Engineer: How does a nanobody grip a strand surface that mixes tyrosines and valines with polar side chains and backbone groups? Our target is a DUF4318 domain-containing protein from Eubacteriales.

Target sequence: MARKISAMRAEEKLGGFATAKKHITVQYNERERSVDNLLSLIRRDAIENHGITDDDITEVNVYIKPEENAVYYVINNKVQGQIEF

Starting nanobody: QVQLQESGGGLVQPGGSLRLSCAASGFTSKINAFGWFRQAPGKEREFVAASLLIFGPTNYADSVKGRFTISTDNAKNTVYLQMNSLNSGDTAVYYCAAQTKFGGFLDDEEDYKYWGQGTQVTVSS

Modelled complex:
């Protein structure tokens, strides 16, 4: 009884904009970049080039500037970095 | 060259407020971030607050969170530090600083190339 009720409630909460899986693509001058790929590259850049421990990351701000061929990021409102767009 | 000039320091009672200003001049279009640092007599200079200009993230030392607010006026090339609920531990010379390169740490004084001469803040005991 209790397990069935929990499963039904989980299924009833599958819809809605807030919980929907979101895929963001940036297109500029016939180039296209997925935000998921950019986030993966940012994580690697932060770890490898800025000495960030992955578990310490609590906030990532991302600023995409395709006209500069750059994606800027700030980790934990402190560590500034960039990757190529 | 970037020149920074602080103002607004002075004597204040515990629990009081002050607002510091820092006006930037020279090649100000190259400024990436402003920072505030402070140094009490006989102590090392310490980070207080910083703001990235073009993206908006701000960072505060734990000792000032909730009491101090950094803000900017890009049209005037000026950064401010609003200091509320001041206590004797806030007595120090306060320095404005600027970064002109993206890619460092907002709270690390070694990443700031330009510095003002400082303004004294004294909280009477």
């Amino acid at each position: 009884m209790a397990r069935k009720i929990s499963a039904m409630r989980a299924e009833e909460k599958l819809g809605g904009f807030a919980t929907a899986k979101k895929h963001i693509t940036v297109q500029y001058n016939e180039r296209e970049r997925s935000v998921d790929n950019l986030l993966s590259l940012i994580r690697r850049d932060a770890i490898e080039n800025h000495g960030i421990t992955d578990d310490d990351i609590t906030e990532v701000n991302v600023y995409i500037k395709p006209e500069e061929n750059a994606v800027y990021y700030v980790i934990n409102n402190k560590v500034q970095g960039q990757i190529e767009f | 060259q970037v020149q920074l000039q602080e103002s607004g320091g002075g004597l204040v009672q515990p629990g009081g407020s002050l607002r510091l200003s820092c006006a930037a001049s020279g090649f100000t279009s190259k400024i990436n971030a402003f920072g505030w640092f402070r140094q009490a007599p006989g102590k090392e200079r310490e980070f207080v607050a910083a703001s990235l200009l073009i993206f908006g993230p701000t960072n505060y030392a734990d000792s000032v969170k909730g009491r101090f607010t950094i803000s900017t006026d890009n049209a005037k090339n000026t950064v401010y530090l609003q200091m509320n609920s001041l206590n004797s531990g806030d007595t120090a010379v306060y320095y404005c600083a600027a970064q002109t390169k993206f890619g460092g740490f907002l709270d690390d004084e070694e990443d700031y190339k330009y510095w003002g001469q400082g303004t004294q803040v004294t909280v009477s005991s």

Analyst: It has to cover greasy patches while giving buried polar groups a partner. Every structure and effect on binding here is computed, not measured. Numbering runs sequentially along each chain rather than by an antibody scheme.

Engineer: The first candidate makes F55M and D107G in the binder. F55, in CDR2, rests on target Y63 and Y72, and D107, in CDR3, on target K78.

Analyst: The pair is predicted to be harmful, with no reliable pose. Losing either an aromatic ring or an acid beside lysine could be responsible.

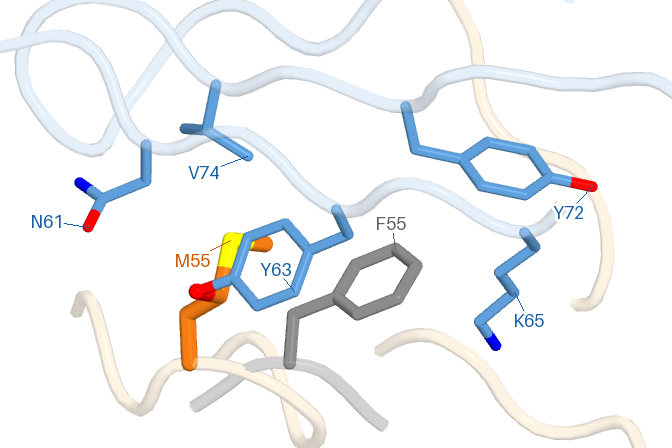
F55M near target Y63 and Y72, with the old side chain gray, the new one orange and target residues blue. Throughout, dashed lines are the polar contacts of just the one model drawn; only those that persist from model to model count as bonds in the text.

Engineer: What about Q99L? This CDR3 glutamine hydrogen-bonds to target Q80.

Analyst: That is predicted to be harmful, and the binder's placement becomes uncertain. Leucine cannot make the bond, which probably matters.

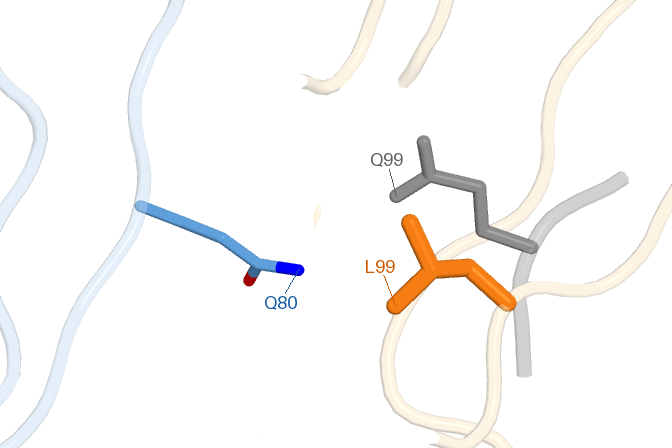
Q99L beside target Q80.

Engineer: Next come L52H, P57F and F105N. In CDR2, L52 touches target V74 and Q80, and P57 touches Y63, V74 and N77. CDR3's F105 meets target K78 and V79.

Analyst: Together they are predicted to be harmful. Without a trustworthy pose, I cannot divide the blame.

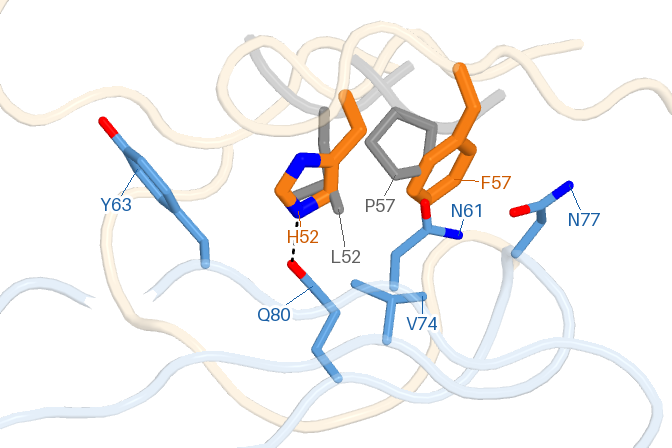
P57F and L52H near target Y63, V74, N77 and Q80.

Engineer: And D107Y alone, at the contact with target K78?

Analyst: Harmful, the prediction says, and no clear pose emerges. A small acid plausibly suits the lysine better than a bulky, neutral ring.

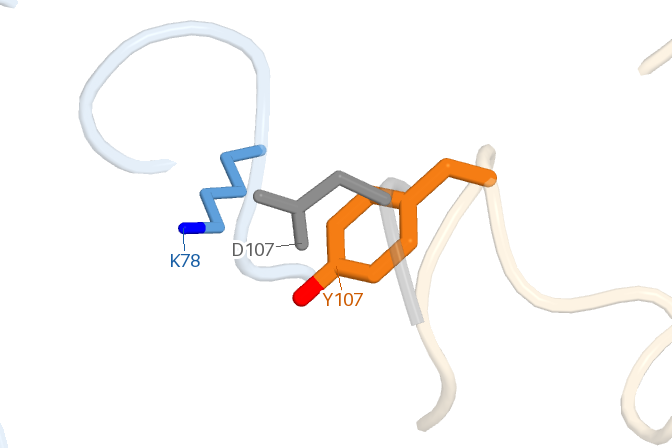
D107Y beside target K78.

Engineer: Suppose L52M changes the contact with target V74 and Q80, and F55H the one with Y63 and Y72.

Analyst: This is predicted to be harmful, with the docking unresolved. Histidine may be too polar for the tyrosine patch, though methionine could also contribute.

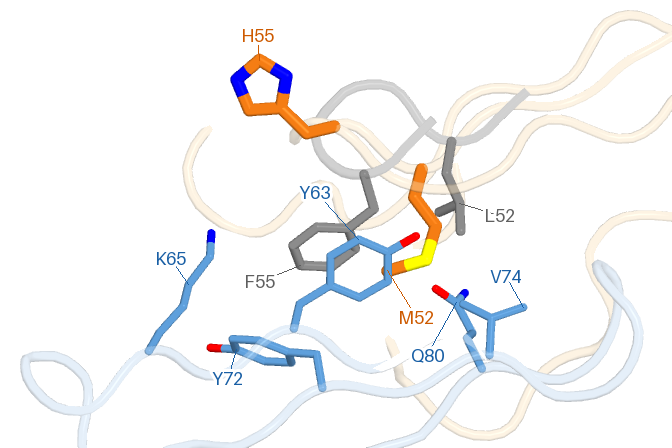
F55H and L52M near target Y63, Y72, V74 and Q80.

Engineer: How about F102L with F105L, both in CDR3? F102 lies against target Y72, Q80 and G81, and F105 against K78 and V79.

Analyst: The predicted effect is harmful, and the pose is doubtful. Leucine stays greasy, so a flat ring may matter at one of these positions.

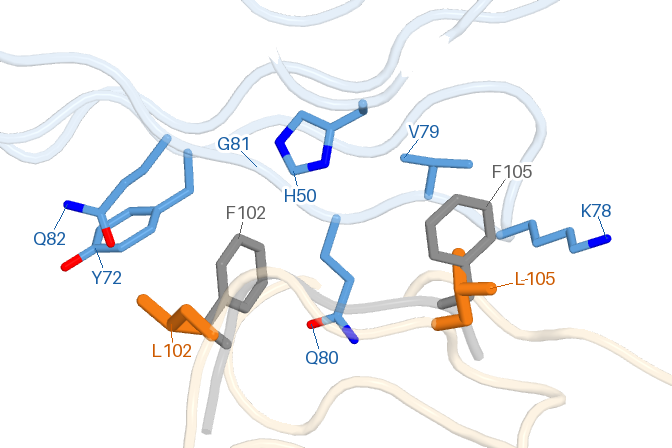
F102L and F105L near target Y72, K78, V79, Q80 and G81.

Engineer: Take F55W and L106Y. F55 sits on the two target tyrosines, while CDR3's L106 touches target K78 and Q80 and shares a backbone hydrogen bond with K78.

Analyst: They are predicted to be harmful, giving no dependable pose. Either larger side chain might crowd the interface. The starting design is still the running best.

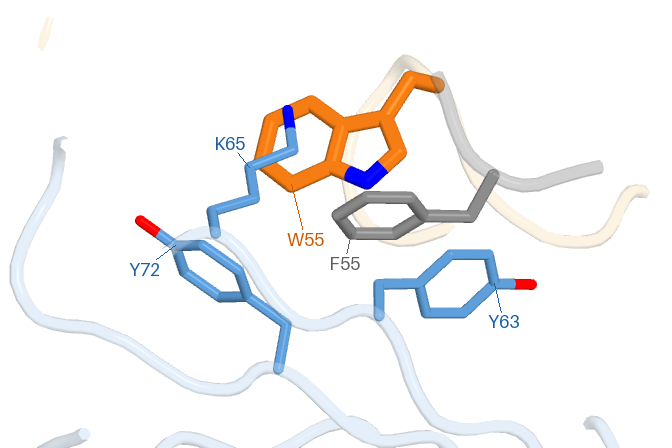
F55W near target Y63, K65 and Y72.

Engineer: Now F34Y in CDR1, I54M in CDR2 and F105D. Of the old residues, only F105 steadily touches the target, at K78 and V79.

Analyst: This candidate is predicted to be helpful and becomes the running best. M54 reaches target Y72, D105 keeps K78 but leaves V79, and Y34 has no steady contact. Added packing and an acid near lysine are both plausible causes.

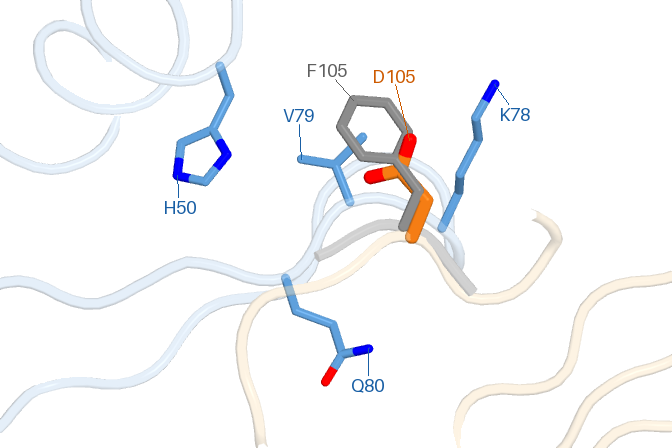
F105D near target K78, V79 and Q80.

Engineer: What of G104Q and L106N? In CDR3, G104 hydrogen-bonds through its backbone to target Q80, and L106 does so to K78.

Analyst: They are predicted to be harmless, with essentially no change, so neither is kept. Q104 loses the Q80 bonds, while N106 keeps its backbone pairing and adds bonds to the backbone of target N77 and K78. Binder L53 gains packing, but M54 and N59 lose contacts. The trades may cancel.

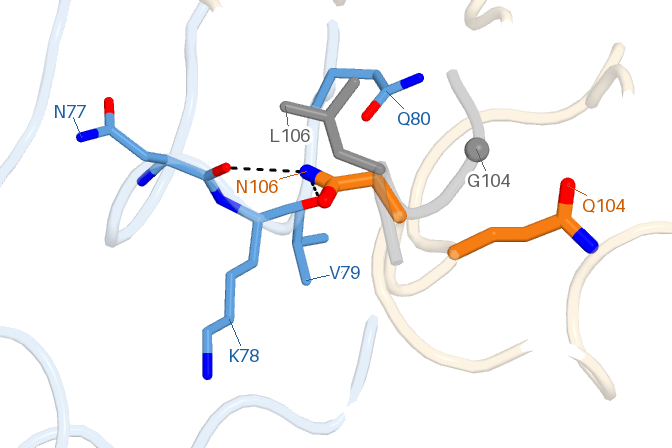
L106N and G104Q near target N77, K78, V79 and Q80.

Engineer: Consider P57I and G103W. P57 now touches target N61 and Y63, and CDR3's G103 only grazes H50 and Q80.

Analyst: The prediction is helpful, and both enter the running best. I57 covers target N61, V74 and N77, W103 settles against H50, and binder F102 gains Y73, though G104 loses one bond to Q80. Either replacement may help by covering more surface.

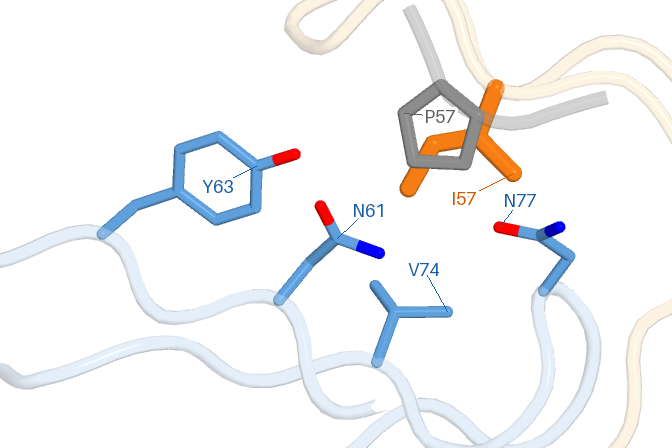
P57I near target N61, Y63, V74 and N77.

Engineer: Then L52N with D111N? L52 leans on target Q80, while CDR3's D111 has no steady contact.

Analyst: These are predicted to be helpful, and both carry forward. N52 hydrogen-bonds to Q80, and G104 regains its lost bond. Pairing amide with amide is the likeliest reason, although N111, still without a steady contact, could act indirectly.

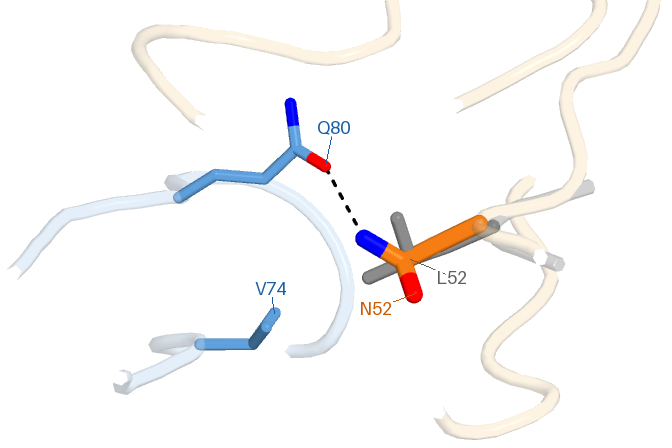
L52N near target V74 and Q80.

Engineer: What happens with I57T and Q99N? I57 covers target N61, V74 and N77, and Q99 bonds to Q80.

Analyst: They are predicted to be very harmful, leaving no credible pose. Threonine offers less greasy surface, and asparagine may be too short to reach Q80.

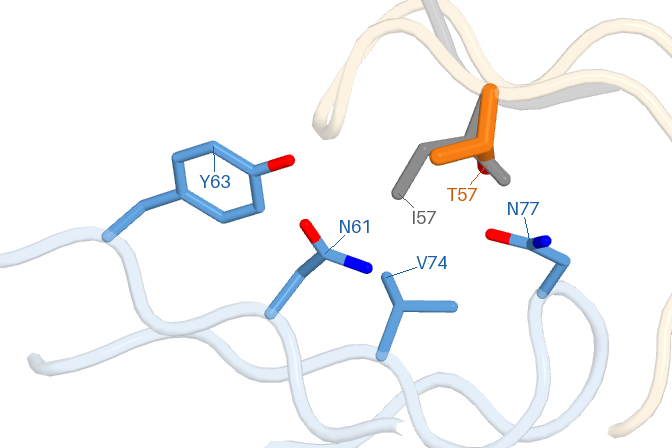
I57T, laid onto the earlier design's pose, near target N61, V74 and N77.

Engineer: Another candidate has N59R, F102N and L106V. CDR2's N59 bonds to the backbone of target N77, F102 spans Y72 to V74 plus Q80 and G81, and L106 meets K78 and Q80.

Analyst: A strongly harmful effect is predicted, with placement uncertain. Removing the broad F102 contact is one suspect, but three contacts change at once.

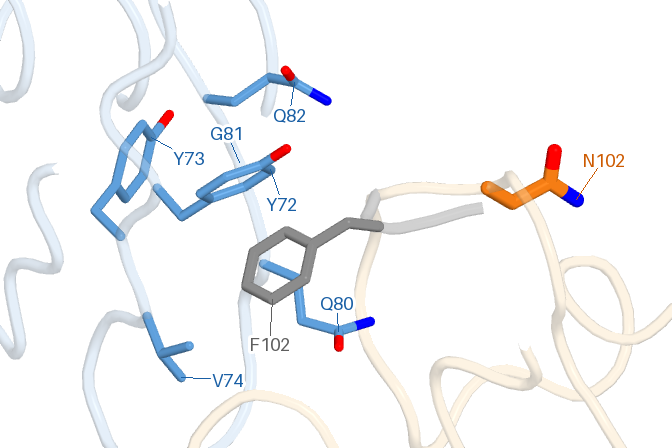
F102N, laid onto the earlier design's pose, near target Y72, V74, Q80 and G81.

Engineer: And N32Y? This CDR1 asparagine hydrogen-bonds to target Q80.

Analyst: It is predicted to be helpful and joins the running best. Y32 gives up the bond and only brushes target Y72, so the contacts do not explain the gain.

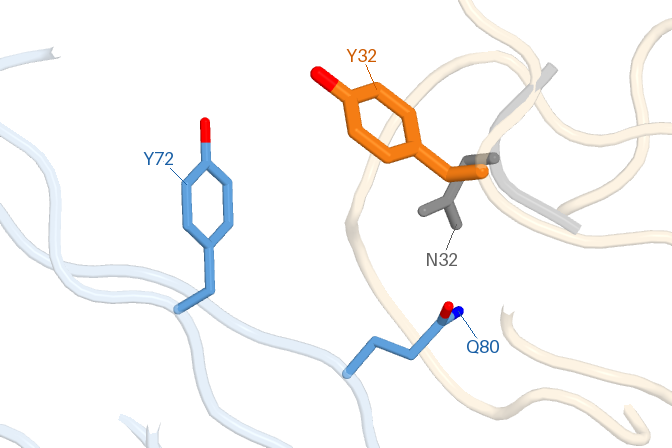
N32Y near target Y72 and Q80.

Engineer: How do F55Y and G104S fare? F55 now covers target N61 to Y63 and Y72 to V74, and G104 has its backbone bonds to Q80.

Analyst: They are predicted to be very harmful, with no settled pose. The hydroxyl might not fit that patch, or serine might disturb the loop, though Q104 was tolerated alongside N106.

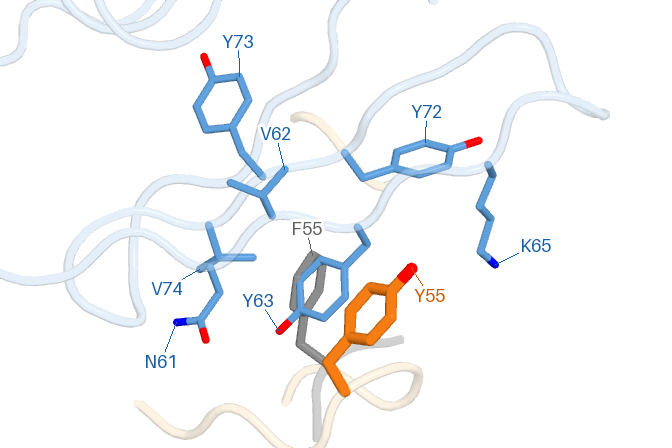
F55Y near target N61, Y63, Y72 and V74.

Engineer: What about F55P, G104S and D105S, changing those same contacts plus the one with target K78?

Analyst: The set is predicted to be severely harmful, and the pose is unreliable. Proline presumably cannot cover what phenylalanine does, but either serine may share the blame.

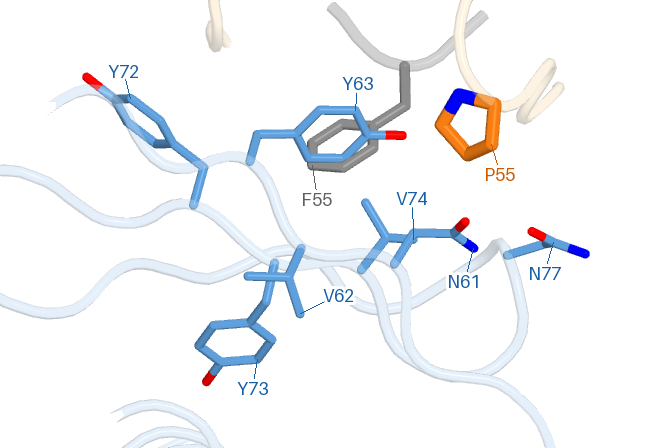
F55P near target N61, Y63, Y72 and V74.

Engineer: Try N52K alone, where asparagine bonds to target Q80.

Analyst: That replacement is predicted to be very harmful, with no convincing pose. A long, charged side chain probably fits poorly where a short amide sits.

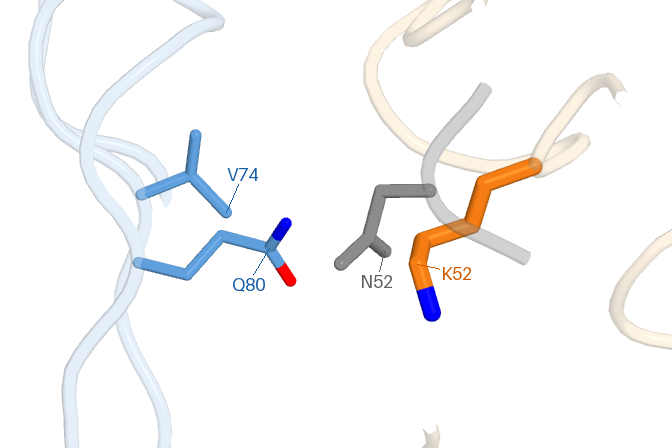
N52K near target V74 and Q80.

Engineer: And F102Y with L106G? F102 touches target Y72, V74, Q80 and G81 and bonds through its backbone to Q82. L106 holds K78 and Q80.

Analyst: The prediction is strongly harmful, with the arrangement in doubt. The hydroxyl may crowd the site, or glycine may loosen the loop.

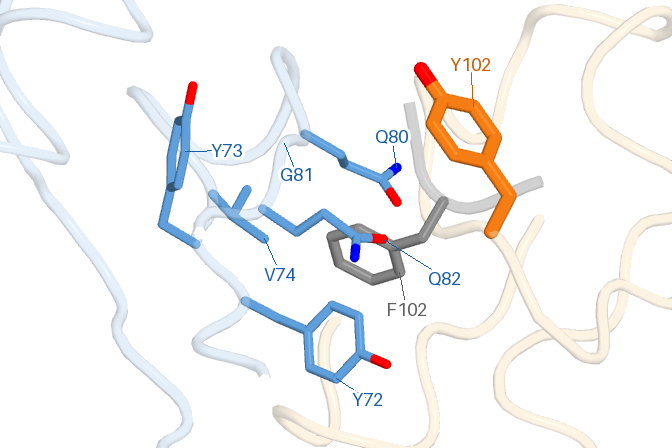
F102Y near target Y72, V74, Q80, G81 and Q82.

Engineer: Which design is best overall?

Analyst: The one carrying N32Y, F34Y, L52N, I54M, P57I, G103W, F105D and D111N. Its modelled interface is confident, and it is predicted to bind far better than the start.

Final sequence: QVQLQESGGGLVQPGGSLRLSCAASGFTSKIYAYGWFRQAPGKEREFVAASNLMFGITNYADSVKGRFTISTDNAKNTVYLQMNSLNSGDTAVYYCAAQTKFWGDLDDEENYKYWGQGTQVTVSS

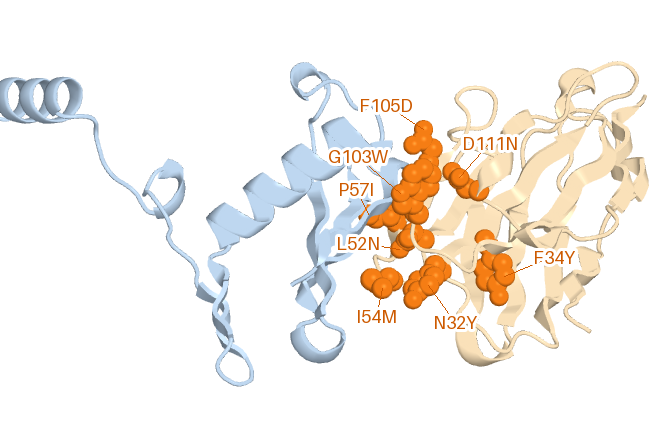
The final complex, with the target pale blue, the binder pale orange and side chains that differ from the start as orange spheres.

Engineer: So what does this target want from a binder?

Analyst: The predictions favor hydrophobic cover over target Y63, Y72 and V74, from binder M54, F55, I57 and F102, with W103 against target H50. They favor amides at binder 52 and 99 for target Q80, and at 59 for the N77 backbone. Binder G104 and L106 pair with the backbone of target Q80 and K78, while acids at 105 and 107 sit by that lysine. Binder K30 remains near target K65, a possible repulsion left untested.

The predictions argue against lysine at binder 52, leucine at 99 and tyrosine at 107. They also favor leaving F55 and F102 alone, although those were only ever replaced alongside other residues.